The starting design was an antibody Fv that sat across several strands and neighbouring loops of its target, an Ig-like C2-type domain of the muscle M-line assembly protein unc-89 from Caenorhabditis elegans.

Target sequence: PKFITKIKDTKAKKGHSAVFECVVPDTKGVCCKWLKDGKEIELIARIRVQTRTGPEGHITQELVLDNVTPEDAGKYTCIVENTAGKDTCEATLT

Starting design: VH: EVTLKESGPALVKPTQTLTLTCTFSGFSLDNPVEGVGWIRQPPGKALEWLANIWADDLKFYNPSLKNRLTISKDTSKNQVVLTMTNMDPVDTATYYCARLYRSILDVWGQGTMVTVSS VL: DIQMTQSPSSLSASVGDRVTITCLASEDVNSFVAWYQQKPGKAPKLLIYAADDLESGVPSRFSGSGSGTDYTLTISSLQPEDFATYYCQQDYRYPPTFGGGTKVEIK

Predicted complex (target, then binder):
């Protein structure tokens, strides 16, 4: 799969939410993986990965961080992959 | 202006399935930072979280109750539905729905009392 | 699961007193603590989120503090309408969990 829309650099104030959003085609077997500073993100209550189907069956993937702290600053990576290949994009949270 | 209201039966017999509906207004559950949670409170006891559903249909369940709970939404009706199977007298409680906004339960419904007795 | 241990379980105080309620988490919750007020027969009302942020419309006599595992709700000058039960809640990890409550009675 290849990204239709890649995640973008984002700023968030302490205590607010940061949202990283990307769009991929709806192809069979696509899985999505999120990293922070090269490490897979630990799922905690304020961090979630959301998926919705958009127009023409495209899949929107969102990484949502609620109540951000200074420790959340860093480089975020989204990796999408299926048996046919993979694609990667990165953006910074400040 | 954000409001939520719980509806469902006041009395349920042991082993029956409870279905509760949360009807809300003042938000549309269409923003990734919005959700609805269900919390219960047995009489005279502490609050216990049951389940969350987020605008993108992401769901979380209390692991102590994981095989008994199902949460769903119908955004065209501004409703969230909680189903709890195999009810027991220990499940007697007031059941609340509340809005999740940035993971904070900021507005609560009035609650509905559900009694489970034989 | 993260356990929230709230103390005291009840207290009696006079109008005008400073009241302090504590909540101890079984592990670091990184300041993701909320405080709720619940009056008899009513739903809980959010007072404080993120340990020390006051919810809109909540009187300034309420404040929160703490970090790590230790968190405190303070009422600087108790009013007659503050007779209620108060709950802490962590929302750092699923499942979110609540303290056992502190019943505040006015002498």
């Amino acid at each position: 799969p290849k990204f239709i829309t890649k995640i973008k650099d984002t700023k968030a104030k302490k205590g607010h939410s940061a949202v990283f959003e990307c769009v991929v085609p709806d192809t069979k077997g696509v899985c999505c993986k999120w990293l922070k500073d090269g490490k897979e993100i630990e799922l905690i209550a304020r961090i979630r990965v959301q998926t919705r189907t958009g127009p023409e069956g495209h899949i929107t993937q969102e990484l949502v961080l609620d109540n951000v702290t200074p420790e959340d600053a860093g480089k975020y990576t989204c990796i999408v992959e299926n048996t046919a290949g993979k694609d990667t994009c990165e953006a910074t949270l400040t | 202006e954000v409001t939520l209201k719980e509806s469902g039966p006041a009395l349920v017999k042991p082993t029956q399935t409870l279905t509760l509906t949360c009807t809300f207004s003042g938000f549309s559950l269409d923003n990734p930072v919005e959700g609805v949670g269900w919390i219960r409170q047995p009489p005279g006891k502490a609050l216990e979280w049951l389940a969350n559903i987020w605008a993108d249909d992401l769901k979380f369940y209390n692991p102590s109750l994981k095989n008994r709970l199902t949460i769903s939404k119908d955004t065209s009706k501004n409703q969230v539905v909680l189903t709890m199977t195999n009810m027991d007298p220990v499940d007697t409680a007031t059941y609340y729905c509340a809005r999740l906004y940035r993971s904070i339960l900021d507005v609560w419904g009035q609650g509905t009392m559900v009694t489970v007795s034989s | 699961d993260i356990q929230m241990t709230q103390s005291p379980s009840s207290l009696s105080a006079s109008v005008g007193d400073r009241v302090t309620i504590t909540c101890l988490a079984s592990e670091d919750v990184n300041s993701f603590v909320a405080w709720y007020q619940q009056k008899p027969g009513k739903a809980p009302k959010l007072l404080i989120y993120a340990a020390d942020d006051l919810e809109s419309g909540v009187p300034s006599r309420f404040s929160g503090s703490g970090s790590g595992t230790d968190y405190t709700l303070t009422i600087s000058s108790l009013q007659p309408e503050d007779f209620a039960t108060y709950y802490c809640q962590q929302d750092y990890r699923y499942p979110p969990t609540f303290g056992g409550g502190t019943k505040v009675e006015i002498k």

Every structure here, and every effect on binding, was computed rather than measured. HC and LC mark the binder's heavy and light chains, each numbered sequentially rather than by an antibody scheme.

In CDR-H3, HC S103 hydrogen-bonded to target R48 and D66, while HC R102 lay against target H16, S17 and D66. The backbone of HC P32 in CDR-H1 bonded to target R48 and Q50. From CDR-H2, HC W54 and L58 also leaned on target R48, and HC D56 met target Q50. The light chain covered target loops: LC F32 in CDR-L1 rested on R46 and N67, and LC Y92, R93 and Y94 in CDR-L3 engaged the target's E42, I44 and A45 between them.

Each candidate was built on the best design so far, the template, and compared with it. The first mutation, S to F at HC position 103, left the predicted hold on the target far looser. The small serine had bonded to both target R48 and D66. Phenylalanine has no hydroxyl and needs much more room, either of which could explain the loss, though the candidate gave no reliable pose to check.

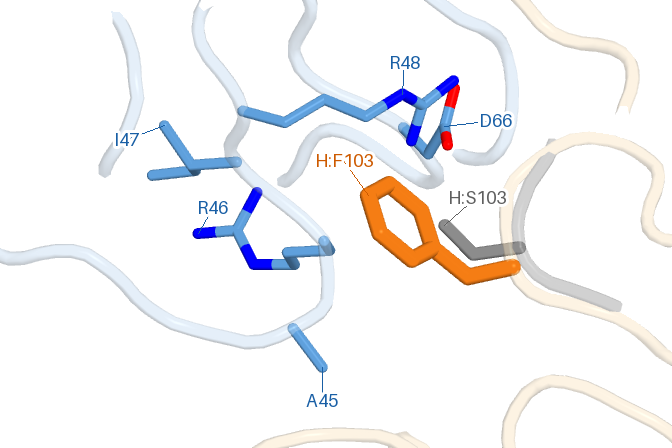
S to F at HC position 103, laid onto the template's pose near target R48 and D66, with the old side chain gray, the new one orange and target residues blue. Here and below, any dashes link polar atoms that lie close in one sampled model; the text follows the consensus of the predictions, so the two can differ.

Next came F to L at LC position 32, and the computed verdict was detrimental. The ring had offered a flat face to target R46 and N67. A smaller, branched leucine may have covered them less well in this template, but its placement was uncertain.

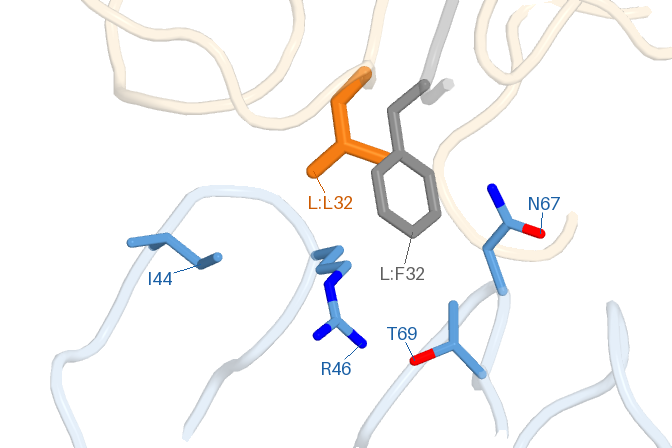
F to L at LC position 32, with target I44, R46, N67 and T69.

Relative to the template, F to W at LC position 32 made for a poorer predicted binder. Tryptophan kept an aromatic face but enlarged it, so aromatic character alone apparently did not satisfy target R46 and N67. No dependable structure emerged to show why.

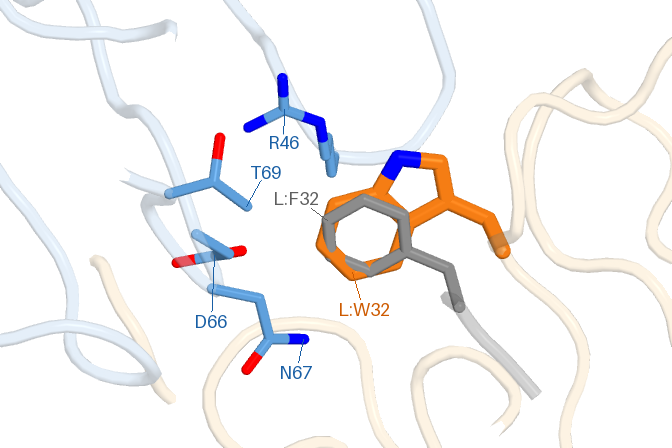
F to W at LC position 32, with target R46, D66, N67 and T69.

In a double mutant, W to Y at HC position 54 with R to N at HC position 102, predicted binding was greatly diminished. The tryptophan had lain against target R48, and the arginine had hydrogen-bonded to target H16 while stretching along S17 and D66. Both replacements were smaller and may have surrendered contact, but the pose was unresolved and this pair alone could not apportion the loss.

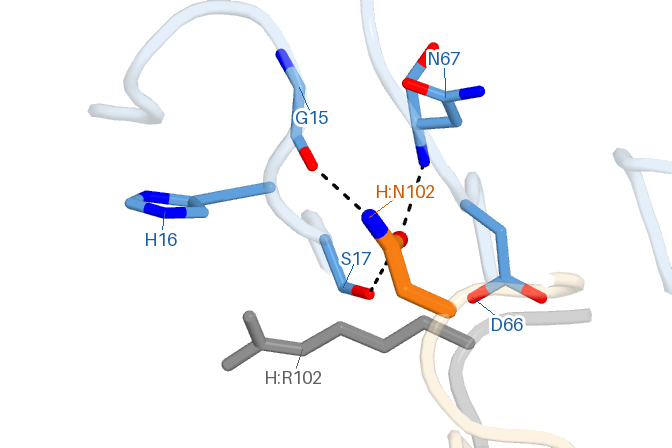
R to N at HC position 102, with target H16, S17, D66 and N67.

Once W to Y at HC position 54 was made alone, the binder was expected to grip more loosely than the template. The tyrosine could not be placed reliably, so what became of the contact with target R48 was unclear. The drop was smaller than the double mutant's, suggesting that replacing HC R102 had carried its own cost.

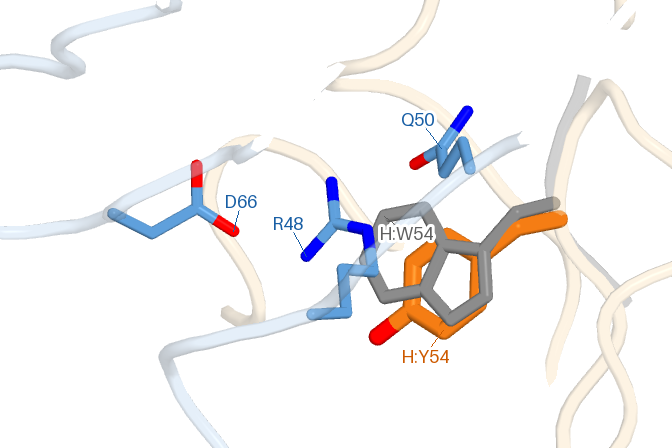
W to Y at HC position 54, with target R48, Q50 and D66.

Changing N to H at LC position 30 left the modelled hold about as it was. This CDR-L1 asparagine had only grazed target E71, and histidine found no lasting partner, as might be expected at the rim of an interface. The starting design remained the template.

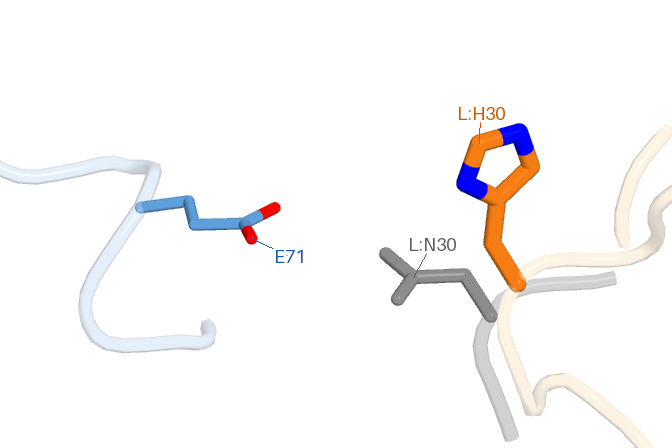
N to H at LC position 30, with target E71.

For D to F at HC position 56, the computed verdict was beneficial. Aspartate had hydrogen-bonded to target Q50, but it had also put a negative charge close to target E62. Phenylalanine gave up that bond and settled against target Q50 and R52. Relief from repulsion, together with a ring lying along those long side chains, probably outweighed the lost bond. This candidate became the template.

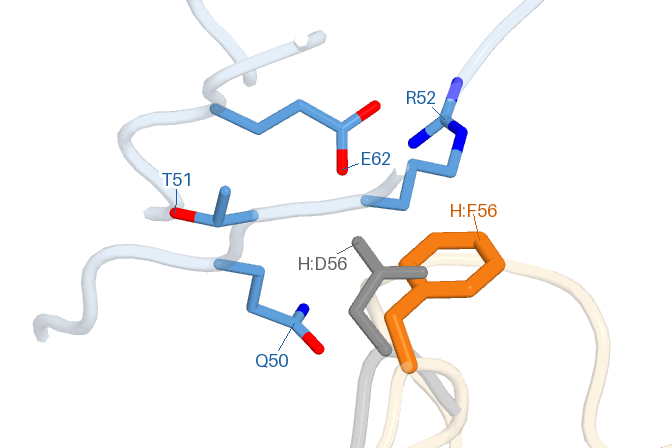
D to F at HC position 56, with target Q50, T51, R52 and E62.

Against that new template, F to Y at HC position 56 with S to D at HC position 103 made a far poorer predicted binder. One mutation added a hydroxyl to the ring beside target Q50 and R52, and the other put an acid where serine had bonded to target D66. Repulsion between the acids was a plausible cause, though there was no trustworthy pose and neither mutation was tested alone.

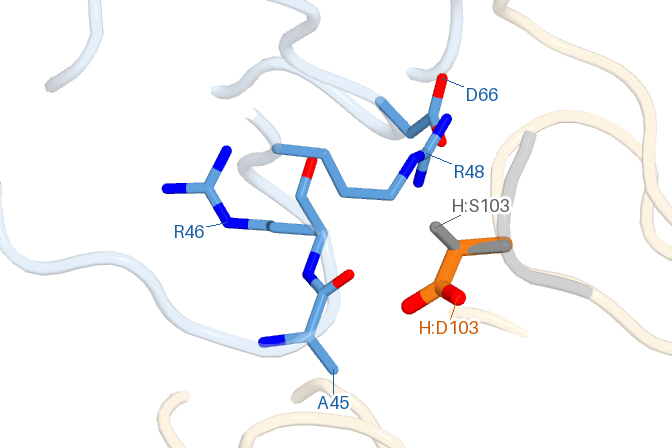
S to D at HC position 103, with target A45, R46, R48 and D66.

In the mutant with A to K at HC position 55, predicted binding was enhanced. Alanine had scarcely reached target Q50, whereas the longer lysine lay against target E62 and formed a salt bridge with it. The acid that once faced a like charge now had an opposite one, which likely drove the gain. Elsewhere, HC V33 picked up target S17 and HC F56 spread onto target T51 and T60, while HC P32 lost touch with target E62. The lysine joined HC F56 in the template.

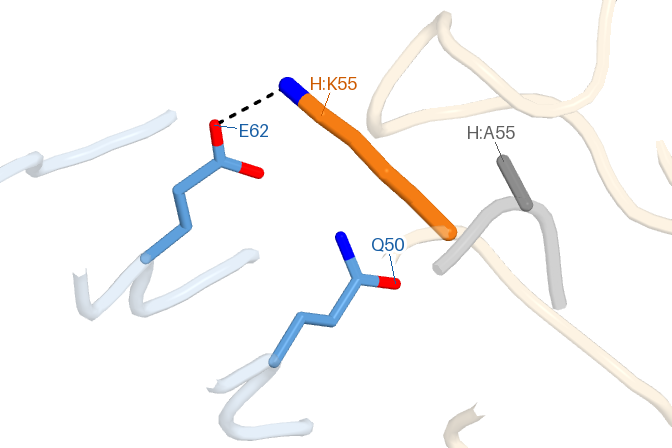
A to K at HC position 55, with target Q50 and E62.

With W to F at HC position 54, the binder was expected to grip about as tightly as the template. The smaller ring still rested on target R48, while HC R102 traded its backbone hydrogen bond to target N67 for a bond to the backbone of target G15. Ring size alone therefore seemed not to explain the earlier tyrosine result; the hydroxyl or the different template may have mattered. The tryptophan stayed.

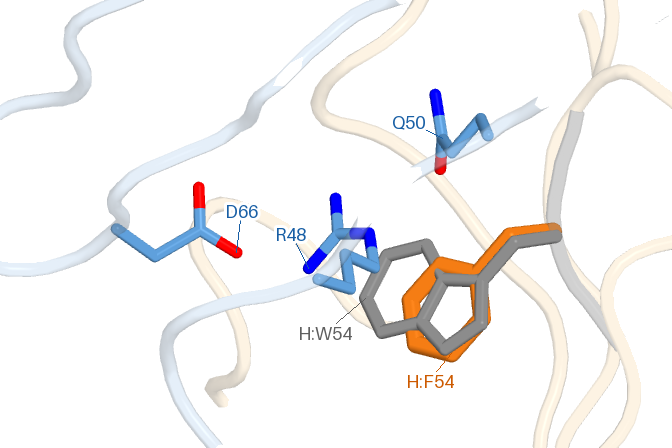
W to F at HC position 54, with target R48, Q50 and D66.

Mutating K to Y at HC position 55 left the predicted hold looser. Tyrosine touched target Q50 and hydrogen-bonded to target E62, but the salt bridge was gone. So were the contacts of HC V33 with target S17 and HC L58 with target Q50. A neutral hydrogen bond appeared to be an incomplete substitute for a positive charge here.

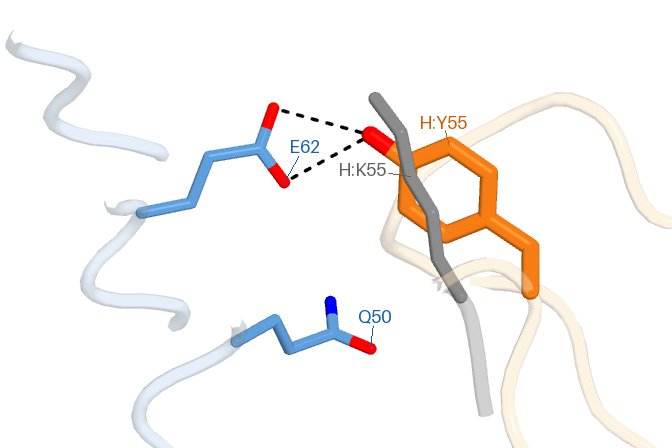
K to Y at HC position 55, with target Q50 and E62.

The next candidate paired Y to T at LC position 92 with Y to F at LC position 94, and the prediction judged it detrimental. Threonine kept the backbone-to-backbone hydrogen bond with target A45, which needs no particular side chain, but lost the ring's contact with target I44. LC F94 only brushed target A45, where tyrosine had sat snugly. New contacts from HC F60 to target R48 and LC F32 to target T69 apparently did not make up for the thinner cover on this loop.

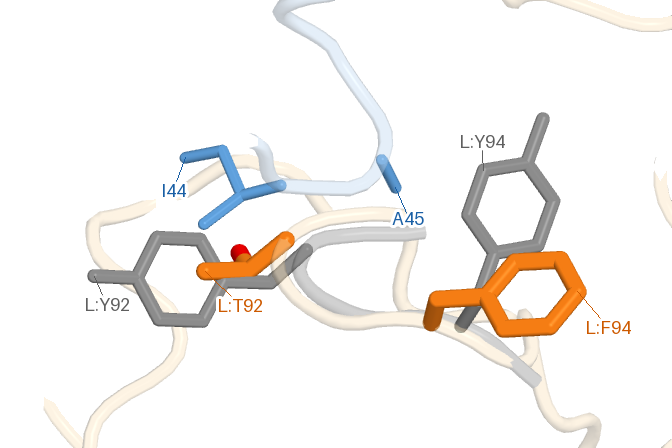
Y to T at LC position 92 and Y to F at LC position 94, with target I44 and A45.

Compared with the template, W to D at HC position 54 plus S to Y at HC position 103 gave a far poorer binder in the prediction. Both original residues had contacted target R48. The pair removed a broad ring at one site and introduced one in place of a small serine at the other. Either could have disrupted the fit, and no pose was firm enough to say which.

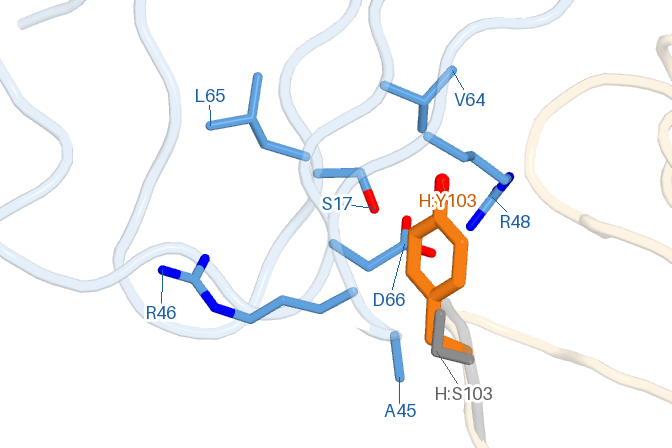
S to Y at HC position 103, laid onto the template's pose near target R46, R48, V64 and D66.

For the mutant with F to E at HC position 56, computed binding was sharply diminished. The ring had spanned target Q50, T51, R52, T60 and E62. Glutamate kept only T51 and R52, although it formed a salt bridge with the latter. HC P32 also lost its backbone bond to target Q50, and HC K55 no longer lay closely against target E62. As with the original aspartate, an acid seemed ill-suited near E62, and a new salt bridge was no guarantee of a gain.

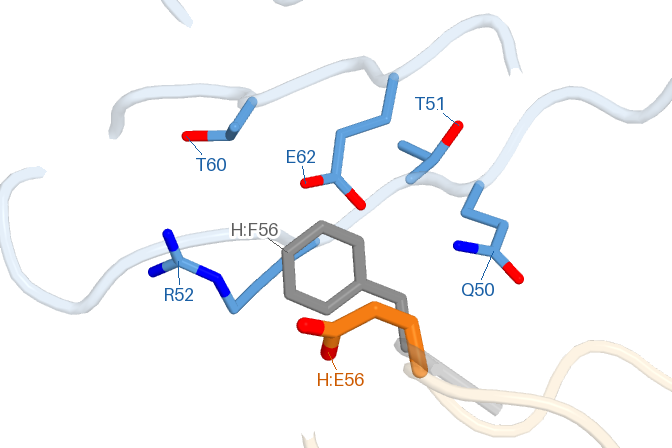
F to E at HC position 56, with target Q50, T51, R52, T60 and E62.

Once R to Y at HC position 102 and R to S at LC position 93 were made, the binder was expected to grip far more loosely. The HC arginine had rested on target H16 and D66, and the LC arginine had formed a salt bridge with target E42. Removing positive charge near both acids may have been costly, but the complex was too uncertain to separate the effects.

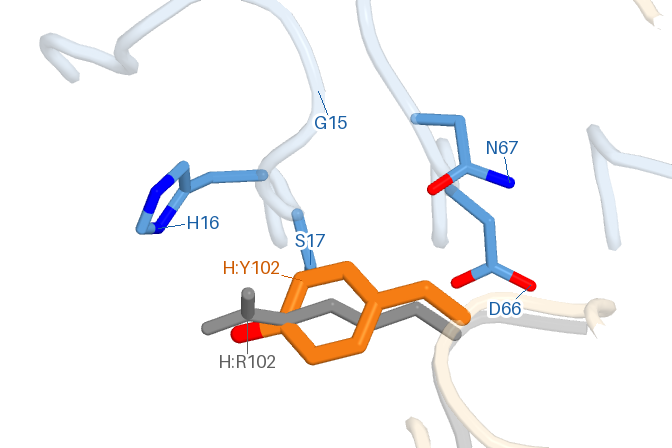
R to Y at HC position 102, with target H16, S17, D66 and N67.

Tried again on the current template, F to L at LC position 32 left the predicted hold essentially unchanged. Leucine met target R46 and N67 just as phenylalanine had. The same mutation had hurt the starting design, so perhaps the revised CDR-H2 made the interface more forgiving. The template kept phenylalanine.

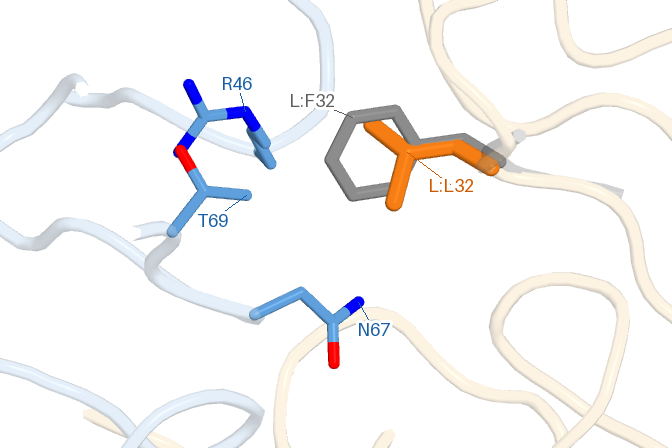
F to L at LC position 32, with target R46, N67 and T69.

For S to D at HC position 103 combined with Y to F at LC position 92, the computed verdict was strongly detrimental. LC F92 preserved the tyrosine's contacts with target I44 and A45. HC D103 touched target A45 and D66 and kept the backbone bond to D66, but serine's side-chain bonds to target R48 and D66 vanished. HC V33 also lost target S17. These changes pointed toward the aspartate, an acid pressed against another acid, without isolating it.

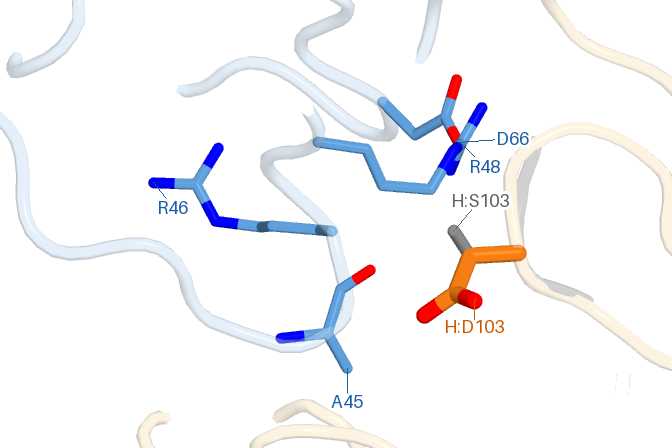
S to D at HC position 103, with target A45, R46, R48 and D66.

Relative to the template, N to K at LC position 30 together with P to L at LC position 96 made a better predicted binder. Neither residue at LC position 30 held a steady contact. In CDR-L3, leucine just reached target A45, where proline had made no lasting contact, and nearby LC R93 gained contact with target I44. Replacing proline may have let the loop settle differently, but the contacts did not clearly explain the gain, and neither mutation could take the credit alone. Both were kept.

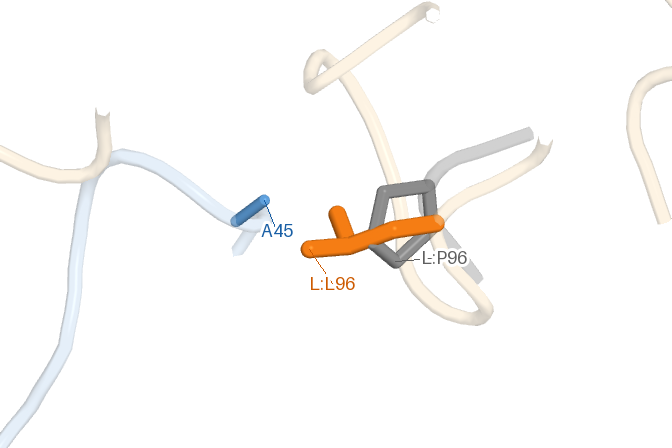
P to L at LC position 96, with target A45.

That candidate was the best overall, with a confidently modelled interface and far better predicted binding than the start. It carried A to K at HC position 55, D to F at HC position 56, N to K at LC position 30 and P to L at LC position 96.

Final design: VH: EVTLKESGPALVKPTQTLTLTCTFSGFSLDNPVEGVGWIRQPPGKALEWLANIWKFDLKFYNPSLKNRLTISKDTSKNQVVLTMTNMDPVDTATYYCARLYRSILDVWGQGTMVTVSS VL: DIQMTQSPSSLSASVGDRVTITCLASEDVKSFVAWYQQKPGKAPKLLIYAADDLESGVPSRFSGSGSGTDYTLTISSLQPEDFATYYCQQDYRYPLTFGGGTKVEIK

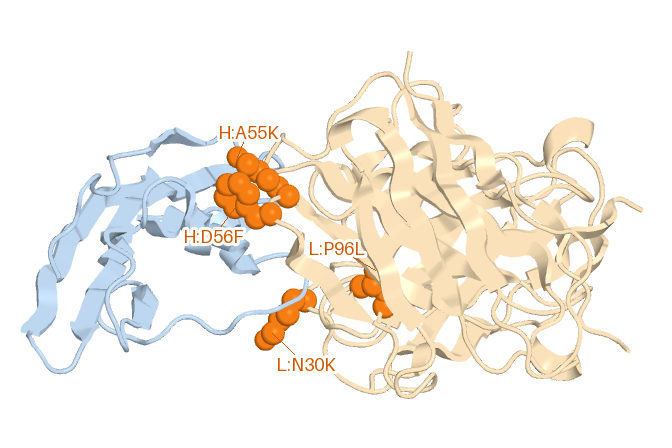
The whole final complex, with the target pale blue, the binder pale orange and the side chains that differ from the start as orange spheres.

For this target, the predictions favored a small hydrogen-bonding serine at HC position 103, between target R48 and D66. Every candidate with a ring or an acid there fared far worse, though only phenylalanine was tested alone. In CDR-H2 they favored tryptophan or phenylalanine at HC position 54 against target R48, a positive charge at HC position 55 for target E62, and an uncharged ring at HC position 56 across target Q50 to R52.

With less certainty, since the evidence came from paired mutations, they favored keeping HC R102 by target H16 and D66, LC R93 by target E42, and LC Y92 and Y94 over target I44 and A45, along with adding LC K30 and L96 together. LC position 32 suited phenylalanine, with leucine tolerated only in the later template and tryptophan disfavored where tried. Above all, the predictions argued against crowding HC position 103 and against placing acids beside the target's E62 or D66.